Client: Which surface of the target does this binder cover? The target is a putative signal transducing protein from Alphaproteobacteria, and the design is a 77-residue minibinder.

Target sequence: MEELLRTNDVVALGYMSGLLDQAGILNMVADNQVSAIEGSIGAFPRRLMVAGDALAAARALLADAGMGEYLPELPD

Starting binder: DKEEIKLIRKKFREYFIENYDESVETMKRLASKNKGNKIGKLYLKALENAKSKDEIIEFLVEVIAGKYIKSFLKQLQ

Backbone model:
Amino acid sequence: MEELLRTNDVVALGYMSGLLDQAGILNMVADNQVSAIEGSIGAFPRRLMVAGDALAAARALLADAGMGEYLPELPD
Amino acid sequence: DKEEIKLIRKKFREYFIENYDESVETMKRLASKNKGNKIGKLYLKALENAKSKDEIIEFLVEVIAGKYIKSFLKQLQ
Repeated sequence: MEELLRTNDVVALGYMSGLLDQAGILNMVADNQVSAIEGSIGAFPRRLMVAGDALAAARALLADAGMGEYLPELPD
Repeated sequence: DKEEIKLIRKKFREYFIENYDESVETMKRLASKNKGNKIGKLYLKALENAKSKDEIIEFLVEVIAGKYIKSFLKQLQ
């Protein structure tokens, strides 16, 4: 599993995970241990993880859905 | 892990109650970005059909906290 993006916008994160699920792209939310959420749900970014071989496809799918603002900039 | 799942749901519920207006605005903004995607339609349908704030909050808990719970359970295995 590799990091696709990270955000503290929990609504957006759930939405993007749903888009990936719909496309059949395996994904999971990292950094969601109970101790990490006990104080504040939106205080710290969470990582949306995908399989490394799906990273490019997931990125393209989210960009096409208008989620480019959440995607990290690619290094050249 | 039953207690942890309940805590996760409770914390998300509290978050959506406290940040209701922002959460709804995010739902609307996200759903408007791509016509025809099923997740966006689901979000808009929840907003159209809800008869109270509680129904929107329960939708968000089911959809969003569910993703966190699913990932949390995978990490335990």

Consultant: Its three helices cover the target helix running from Val10 to Gln22, a largely hydrophobic patch around Val29, Val34, Ile37 and Ile41, and an edge near Met67 and Glu69. All structures and binding outcomes here are computed predictions, with no experiment behind them. Each mutant is compared with the template, meaning the best design so far.

Client: Binder Glu4 touches target Val34; Ile64 meets Val10, Val11 and Gly14; Tyr68 sits among Leu13, Val29, Asn32 and Arg46; and Gln75 rests on Met28. Does E4T+I64V+Y68F+Q75M weaken the interaction?

Consultant: No, the predicted interaction is essentially unaffected, and the template stays. The new side chains touch less, but binder Leu30 and Leu60 reach target Tyr70 and Val11, which may compensate.

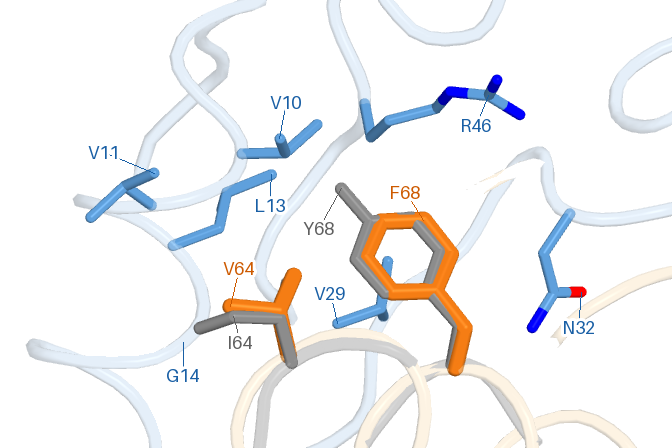
Y68F and I64V near target Val10, Val29 and Arg46, with old side chains gray, new ones orange and target residues blue. Here and below, any dashes link polar atoms that lie close in one sampled model; a bond that most other predictions lack is treated as absent in the text.

Client: Leu7, in the binder's first helix, only grazes target Val34. Does L7R strengthen binding?

Consultant: No, modelled binding stays about the same, so leucine remains. Arginine forms a salt bridge with target Glu38, perhaps offset by binder Glu4 leaving target Val34.

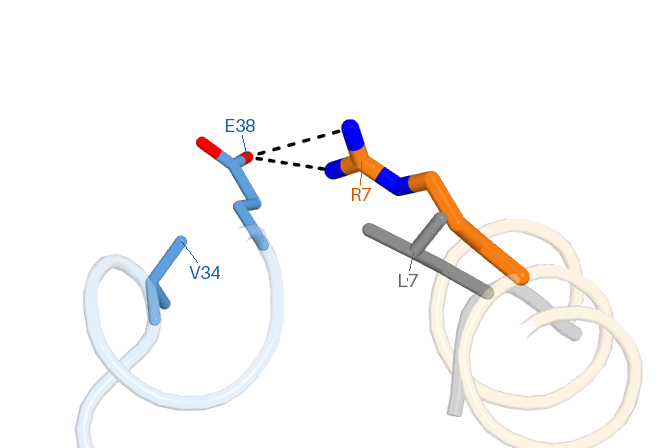
L7R beside target Val34 and Glu38.

Client: Evaluate the effect of K38L+I39F+K67N+S71Y on affinity.

Consultant: Binder Lys38 touches target Gln22; Ile39 covers Tyr15, Gly18, Leu19 and Gln22; Lys67 meets Ser17 and Asp21; and Ser71 lies on Met28 and hydrogen-bonds to the Val29 backbone. Predicted affinity decreases, and the mutant is dropped. Phe39 keeps the same neighbours, but the hydrogen bonds to target Gln22 and Val29 and the Asp21 salt bridge disappear. Any of these losses could contribute.

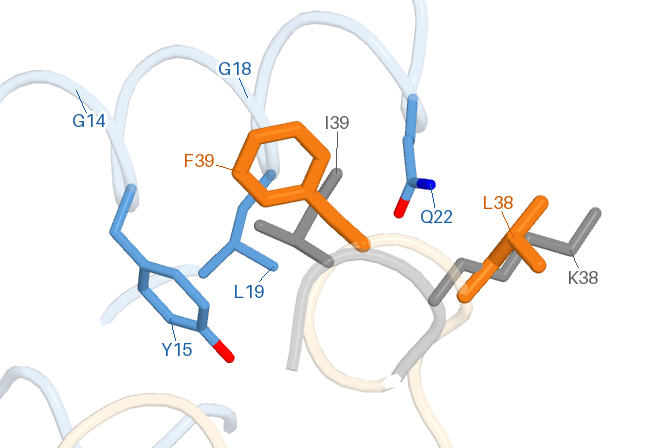
I39F and K38L against target Tyr15, Leu19 and Gln22.

Client: Binder Lys67, in the third helix, lies on target Ser17 and pairs with Asp21. Does K67V weaken the interaction?

Consultant: No, the interaction is predicted to tighten, and this becomes the template. Valine still covers Ser17, while binder Lys70 takes over the salt bridge. A compact side chain probably suffices when a neighbour supplies the charge.

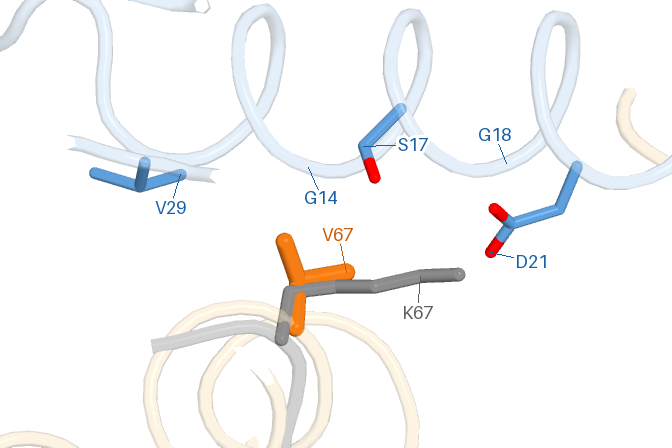
K67V near target Ser17, Asp21 and Val29.

Client: Binder Leu7, Phe16 and Ser71 contact target Glu38, Val10 and the Met28–Val29 stretch, respectively, while Leu60 brushes Val11. Does L7F+F16L+L60E+S71D strengthen binding?

Consultant: No, predicted binding gets much weaker, so the template stands. Leu16 leaves target Val10, Asp71 loses the Val29 backbone bond, and Glu60 finds no lasting partner. Phe7 adds target Val34, but lost packing and poorly accommodated acids plausibly outweigh that.

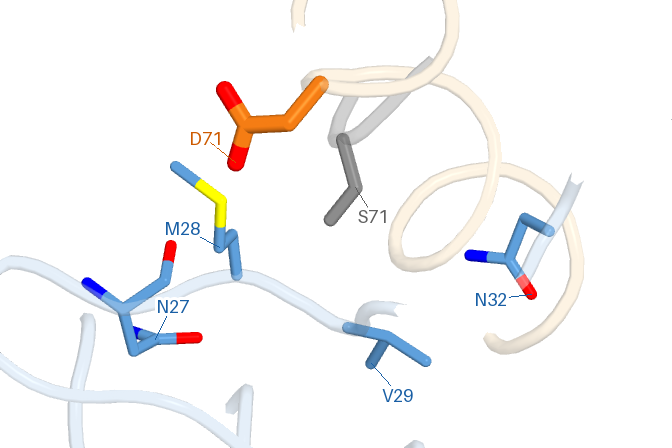
S71D beside target Met28 and Val29.

Client: Binder Tyr68 nestles against target Leu13, Val29 and Arg46, and its backbone bonds to Asn32. How does Y68R affect affinity?

Consultant: Computed affinity decreases, and the replacement is discarded. Arginine pairs with target Asp31 and gives up those contacts. An exposed salt bridge seems a poor trade for a ring filling this pocket.

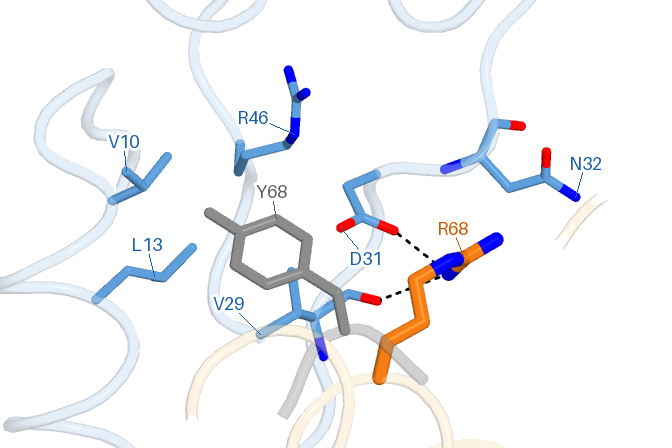
Y68R among target Leu13, Val29, Asp31 and Arg46.

Client: Binder Tyr43 touches target Tyr15, Val67 touches Ser17, Tyr68 occupies that pocket, and Ala65 has no stable contact. Does Y43W+A65G+V67K+Y68F weaken the interaction?

Consultant: No, the modelled interaction hardly changes, and we keep the template. Trp43 spreads onto target Val11 and Gly14, Phe68 holds the pocket, and Lys67 reclaims target Asp21 from binder Lys70. Reversing the favorable K67V may cancel a gain elsewhere.

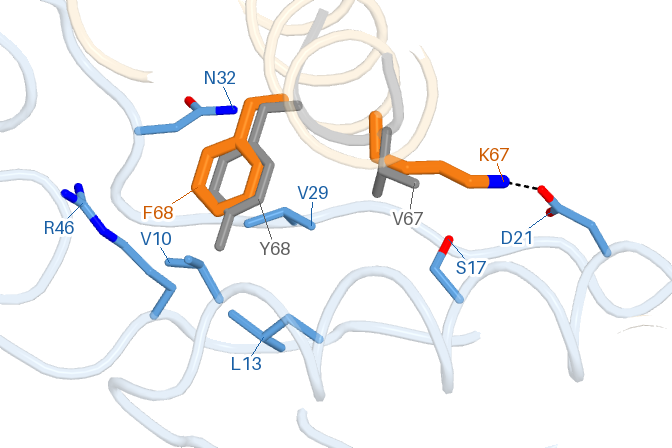
Y68F and V67K near target Ser17, Asp21, Val29 and Arg46.

Client: Does G40S+Y43W+Y68F+F72Y strengthen binding?

Consultant: Binder Gly40 skims target Tyr15, Tyr43 leans on that same ring, Tyr68 fills the Val29 pocket, and Phe72 grazes Asn32 and Gln33. Yes, the mutant is predicted to bind more strongly and becomes the template. Ser40 hydrogen-bonds to target Tyr15, Trp43 adds Val11, Phe68 reaches Ile37, and the Tyr72 backbone bonds to Asn32. Enclosing target Tyr15 more fully may help, though no replacement can be credited alone.

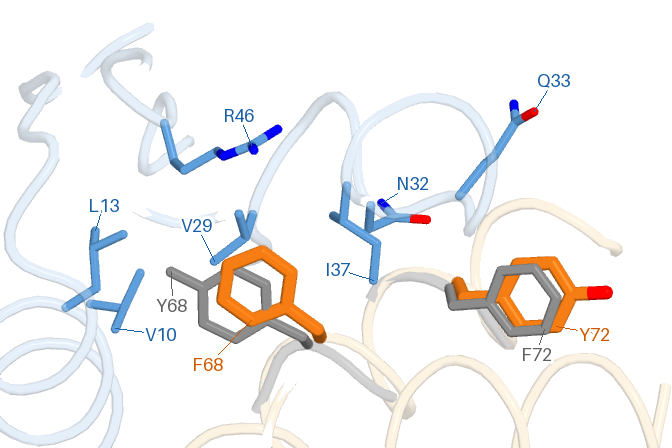
Y68F and F72Y near target Val29, Asn32, Gln33 and Ile37.

Client: In this template, binder Leu7 rests on target Val34. Evaluate the effect of L7R here.

Consultant: There is no discernible effect on predicted affinity, so it is not adopted. Arginine merely brushes target Val34 and Ser35. With or without a salt bridge, it appears to offer no advantage over leucine.

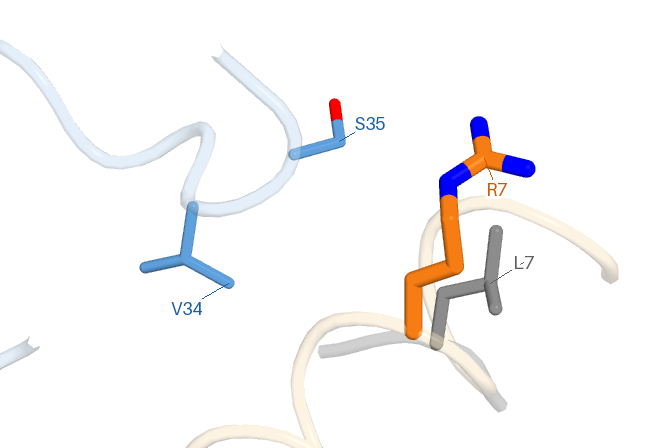
L7R beside target Val34 and Ser35.

Client: Binder Phe12 and Phe16 share target Val10, with Phe12 also on Ile41. Leu30 meets target Ala12, Tyr15 and Met67, and Phe68 fills its pocket. Does F12L+F16Y+L30F+F68M weaken the interaction?

Consultant: Yes, it greatly weakens the predicted interaction, and the template is retained. Leu12 loses target Val10 and Met68 keeps only Asn32. Phe30 reaches target Tyr70, but binder Arg29 loses its bonds to Glu69 and Tyr70. Both lost aromatic packing and crowding at that edge are plausible causes.

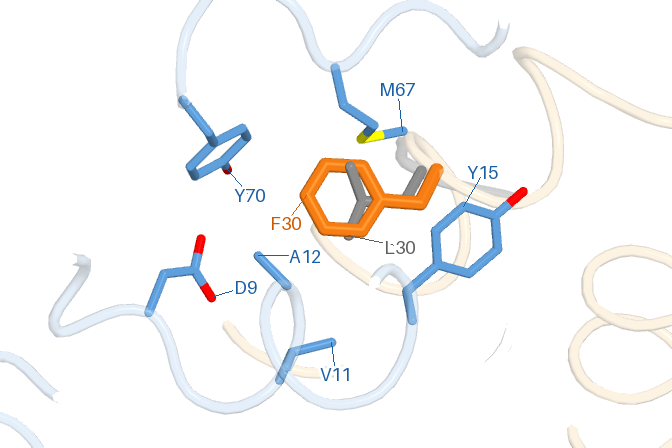
L30F among target Ala12, Tyr15, Met67 and Tyr70.

Client: Binder Thr26 touches target Val11; Leu30 sits as before; Trp43 covers Val11 and Tyr15; and Gln75 meets Met28 and Asn32. Does T26S+L30F+W43Y+Q75E strengthen binding?

Consultant: No, binding is expected to get weaker, so nothing carries forward. Tyr43 loses target Val11, yet Phe30 gains it, and Ser26 and Glu75 keep their partners. The contacts do not clearly explain this decline.

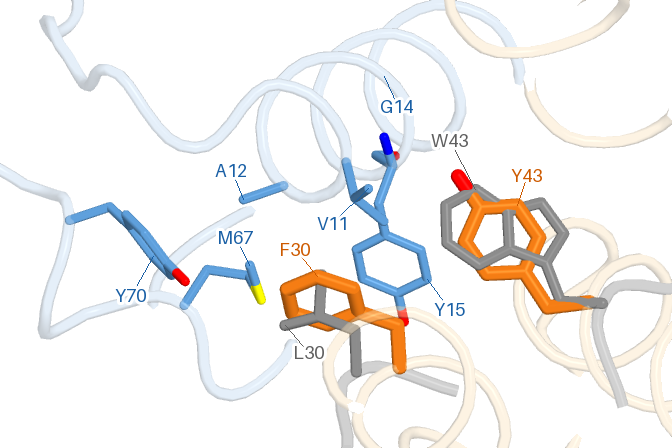
L30F and W43Y around target Val11, Tyr15 and Met67.

Client: Evaluate the effect of I39V+I64V+K70R+K74L on affinity.

Consultant: Binder Ile39 lies along the target helix from Tyr15 to Gln22, Ile64 covers Val10 and Val11, Lys70 pairs with Asp21, and Lys74 bonds to the Asn27 backbone. Predicted affinity increases, making this the template. Both valines touch less and Leu74 only skims target Leu26, but Arg70 keeps Asp21 while adding hydrogen bonds to Ser17 and Asn27. Arginine's broad, donor-rich tip may explain the gain, although its effect is not isolated.

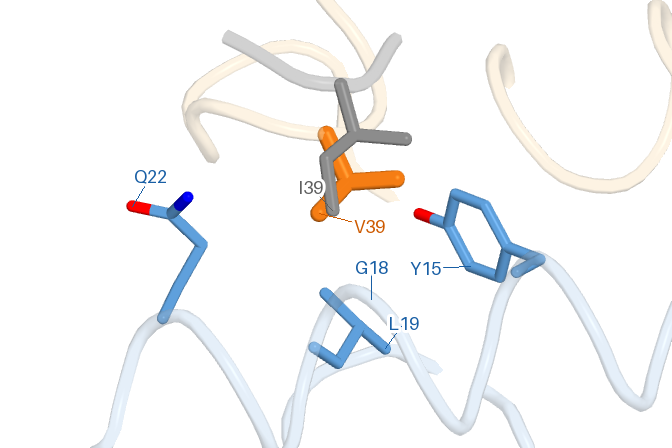
I39V against target Tyr15, Gly18, Leu19 and Gln22.

Client: The binder's own Tyr15 touches target Val10 and Ile41. Lys38 meets target Gln22, Trp43 spans Val11, Gly14 and Tyr15, and Phe68 fills the pocket. Does Y15I+K38L+W43Y+F68N weaken the interaction?

Consultant: Yes, the modelled interaction is far weaker, and the template holds. Ile15 loses target Val10, Tyr43 covers less of the helix, and Asn68 scarcely reaches the pocket walls. Shrinking several aromatic side chains probably removes too much hydrophobic contact.

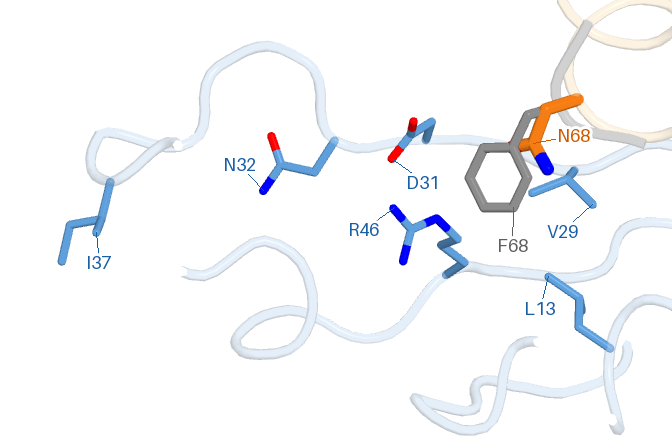
F68N among target Leu13, Val29, Ile37 and Arg46.

Client: Binder Lys2 has no lasting contact, Glu4 holds target Val34, Lys11 lies across Ile37 and Glu38, and Gln75 meets Met28 and Asn32. Does K2E+E4T+K11A+Q75M strengthen binding?

Consultant: No, predicted binding gets much weaker, and the mutant is set aside. It cannot be placed reliably on the target, so there are no new contacts to interpret.

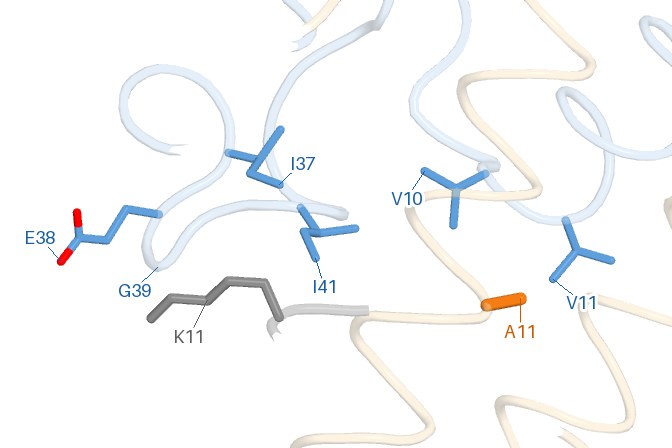
K11A overlaid on the template's pose, near target Ile37, Glu38 and Ile41.

Client: Binder Ala31 and Val63 lightly touch target Tyr15 and Gly14, respectively. Lys38 meets target Gln22, and Trp43 spans Val11, Gly14 and Tyr15. What does A31L+K38N+W43H+V63L do to affinity?

Consultant: Computed affinity falls sharply, leaving the template in place. Leu31 now presses on target Tyr15, but His43 hardly reaches it, Asn38 disengages, and binder Asn37 loses target Tyr15 and Leu19. The grip on this helix seems to loosen, possibly in part because histidine cannot match tryptophan's surface.

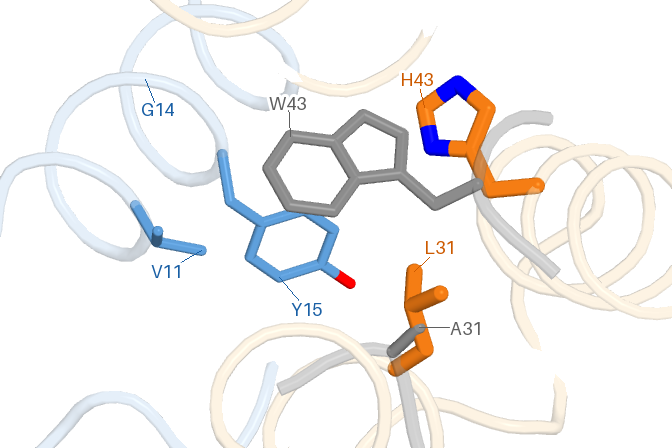
W43H and A31L near target Val11, Gly14 and Tyr15.

Client: Does K11A alone, removing the binder lysine that lies across target Ile37 and Glu38, weaken the interaction?

Consultant: Yes, the predicted weakening is severe, so lysine stays. Again no dependable bound arrangement emerges, and this replacement could account for the earlier mutant containing it. Lysine probably supplies both a long packing surface and a positive charge near target Glu38.

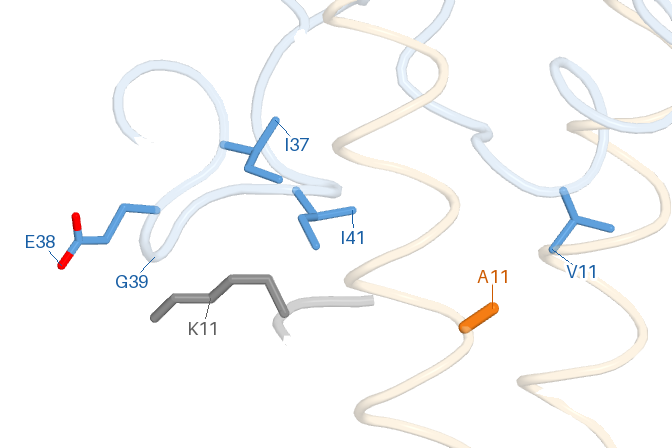
K11A alone, overlaid on the template's pose beside target Ile37 and Glu38.

Client: Binder Val39 touches target Tyr15, Gly18 and Leu19; Leu60 meets Val11; Phe68 fills the pocket; and Ser71 bonds to the Val29 backbone. Does V39K+L60W+F68G+S71Y strengthen binding?

Consultant: No, modelled binding gets far weaker, and none is kept. Lys39 shifts toward target Gln22, Trp60 makes no steady contact, Gly68 vacates the pocket, and Tyr71 loses the backbone bond. Glycine may also destabilize the helix, but these effects cannot be separated.

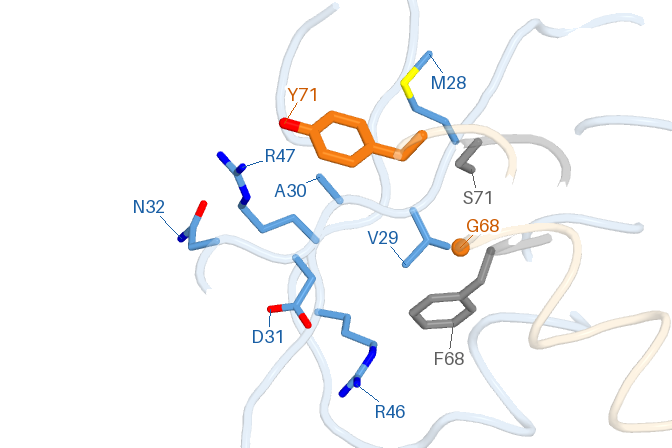
S71Y and F68G near target Met28, Val29, Asn32 and Arg46.

Client: Which design comes out best overall?

Consultant: The one combining K67V, then G40S+Y43W+Y68F+F72Y, then I39V+I64V+K70R+K74L. It is predicted to bind far better than the starting design, with a confidently modelled interface.

Final binder: DKEEIKLIRKKFREYFIENYDESVETMKRLASKNKGNKVSKLWLKALENAKSKDEIIEFLVEVVAGVFIRSYLLQLQ

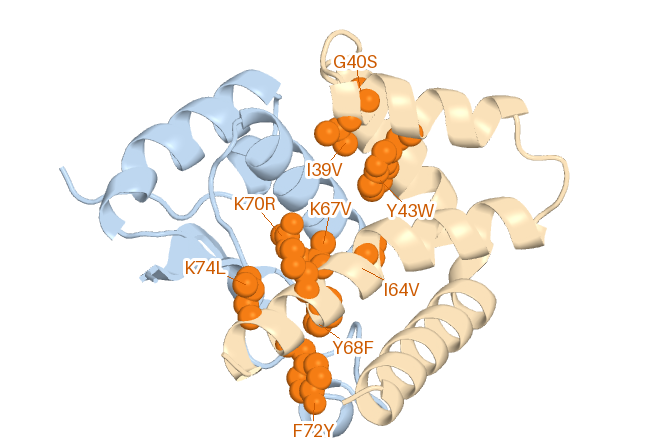
The final complex, with the target pale blue, the binder pale orange and side chains that differ from the start as orange spheres.

Client: What does this target want from a binder?

Consultant: The clearest preferences come from single replacements. The predictions favor binder Lys11 against target Ile37 and Glu38, an aromatic ring at position 68 in the pocket around target Val29 and Arg46, and compact Val67 over target Ser17, with position 70 supplying the positive charge for Asp21.

With less certainty, since the replacements come in groups, they favor binder Leu30, Ser40 and Trp43 around target Tyr15, aromatic residues at binder positions 12, 15 and 16 over target Val10, Arg70 linking target Ser17, Asp21 and Asn27, and small Ser71 bonding to the target's Val29 backbone.

They disfavor alanine at binder position 11 and arginine at 68. Mutants with other nonaromatic residues at 68, phenylalanine at 30, or tyrosine or aspartate at 71 also fare worse, though always alongside other changes. A new salt bridge alone brings no predicted gain at 7 or 68, so the favored approach is to preserve the hydrophobic packing and add polar bonds around it.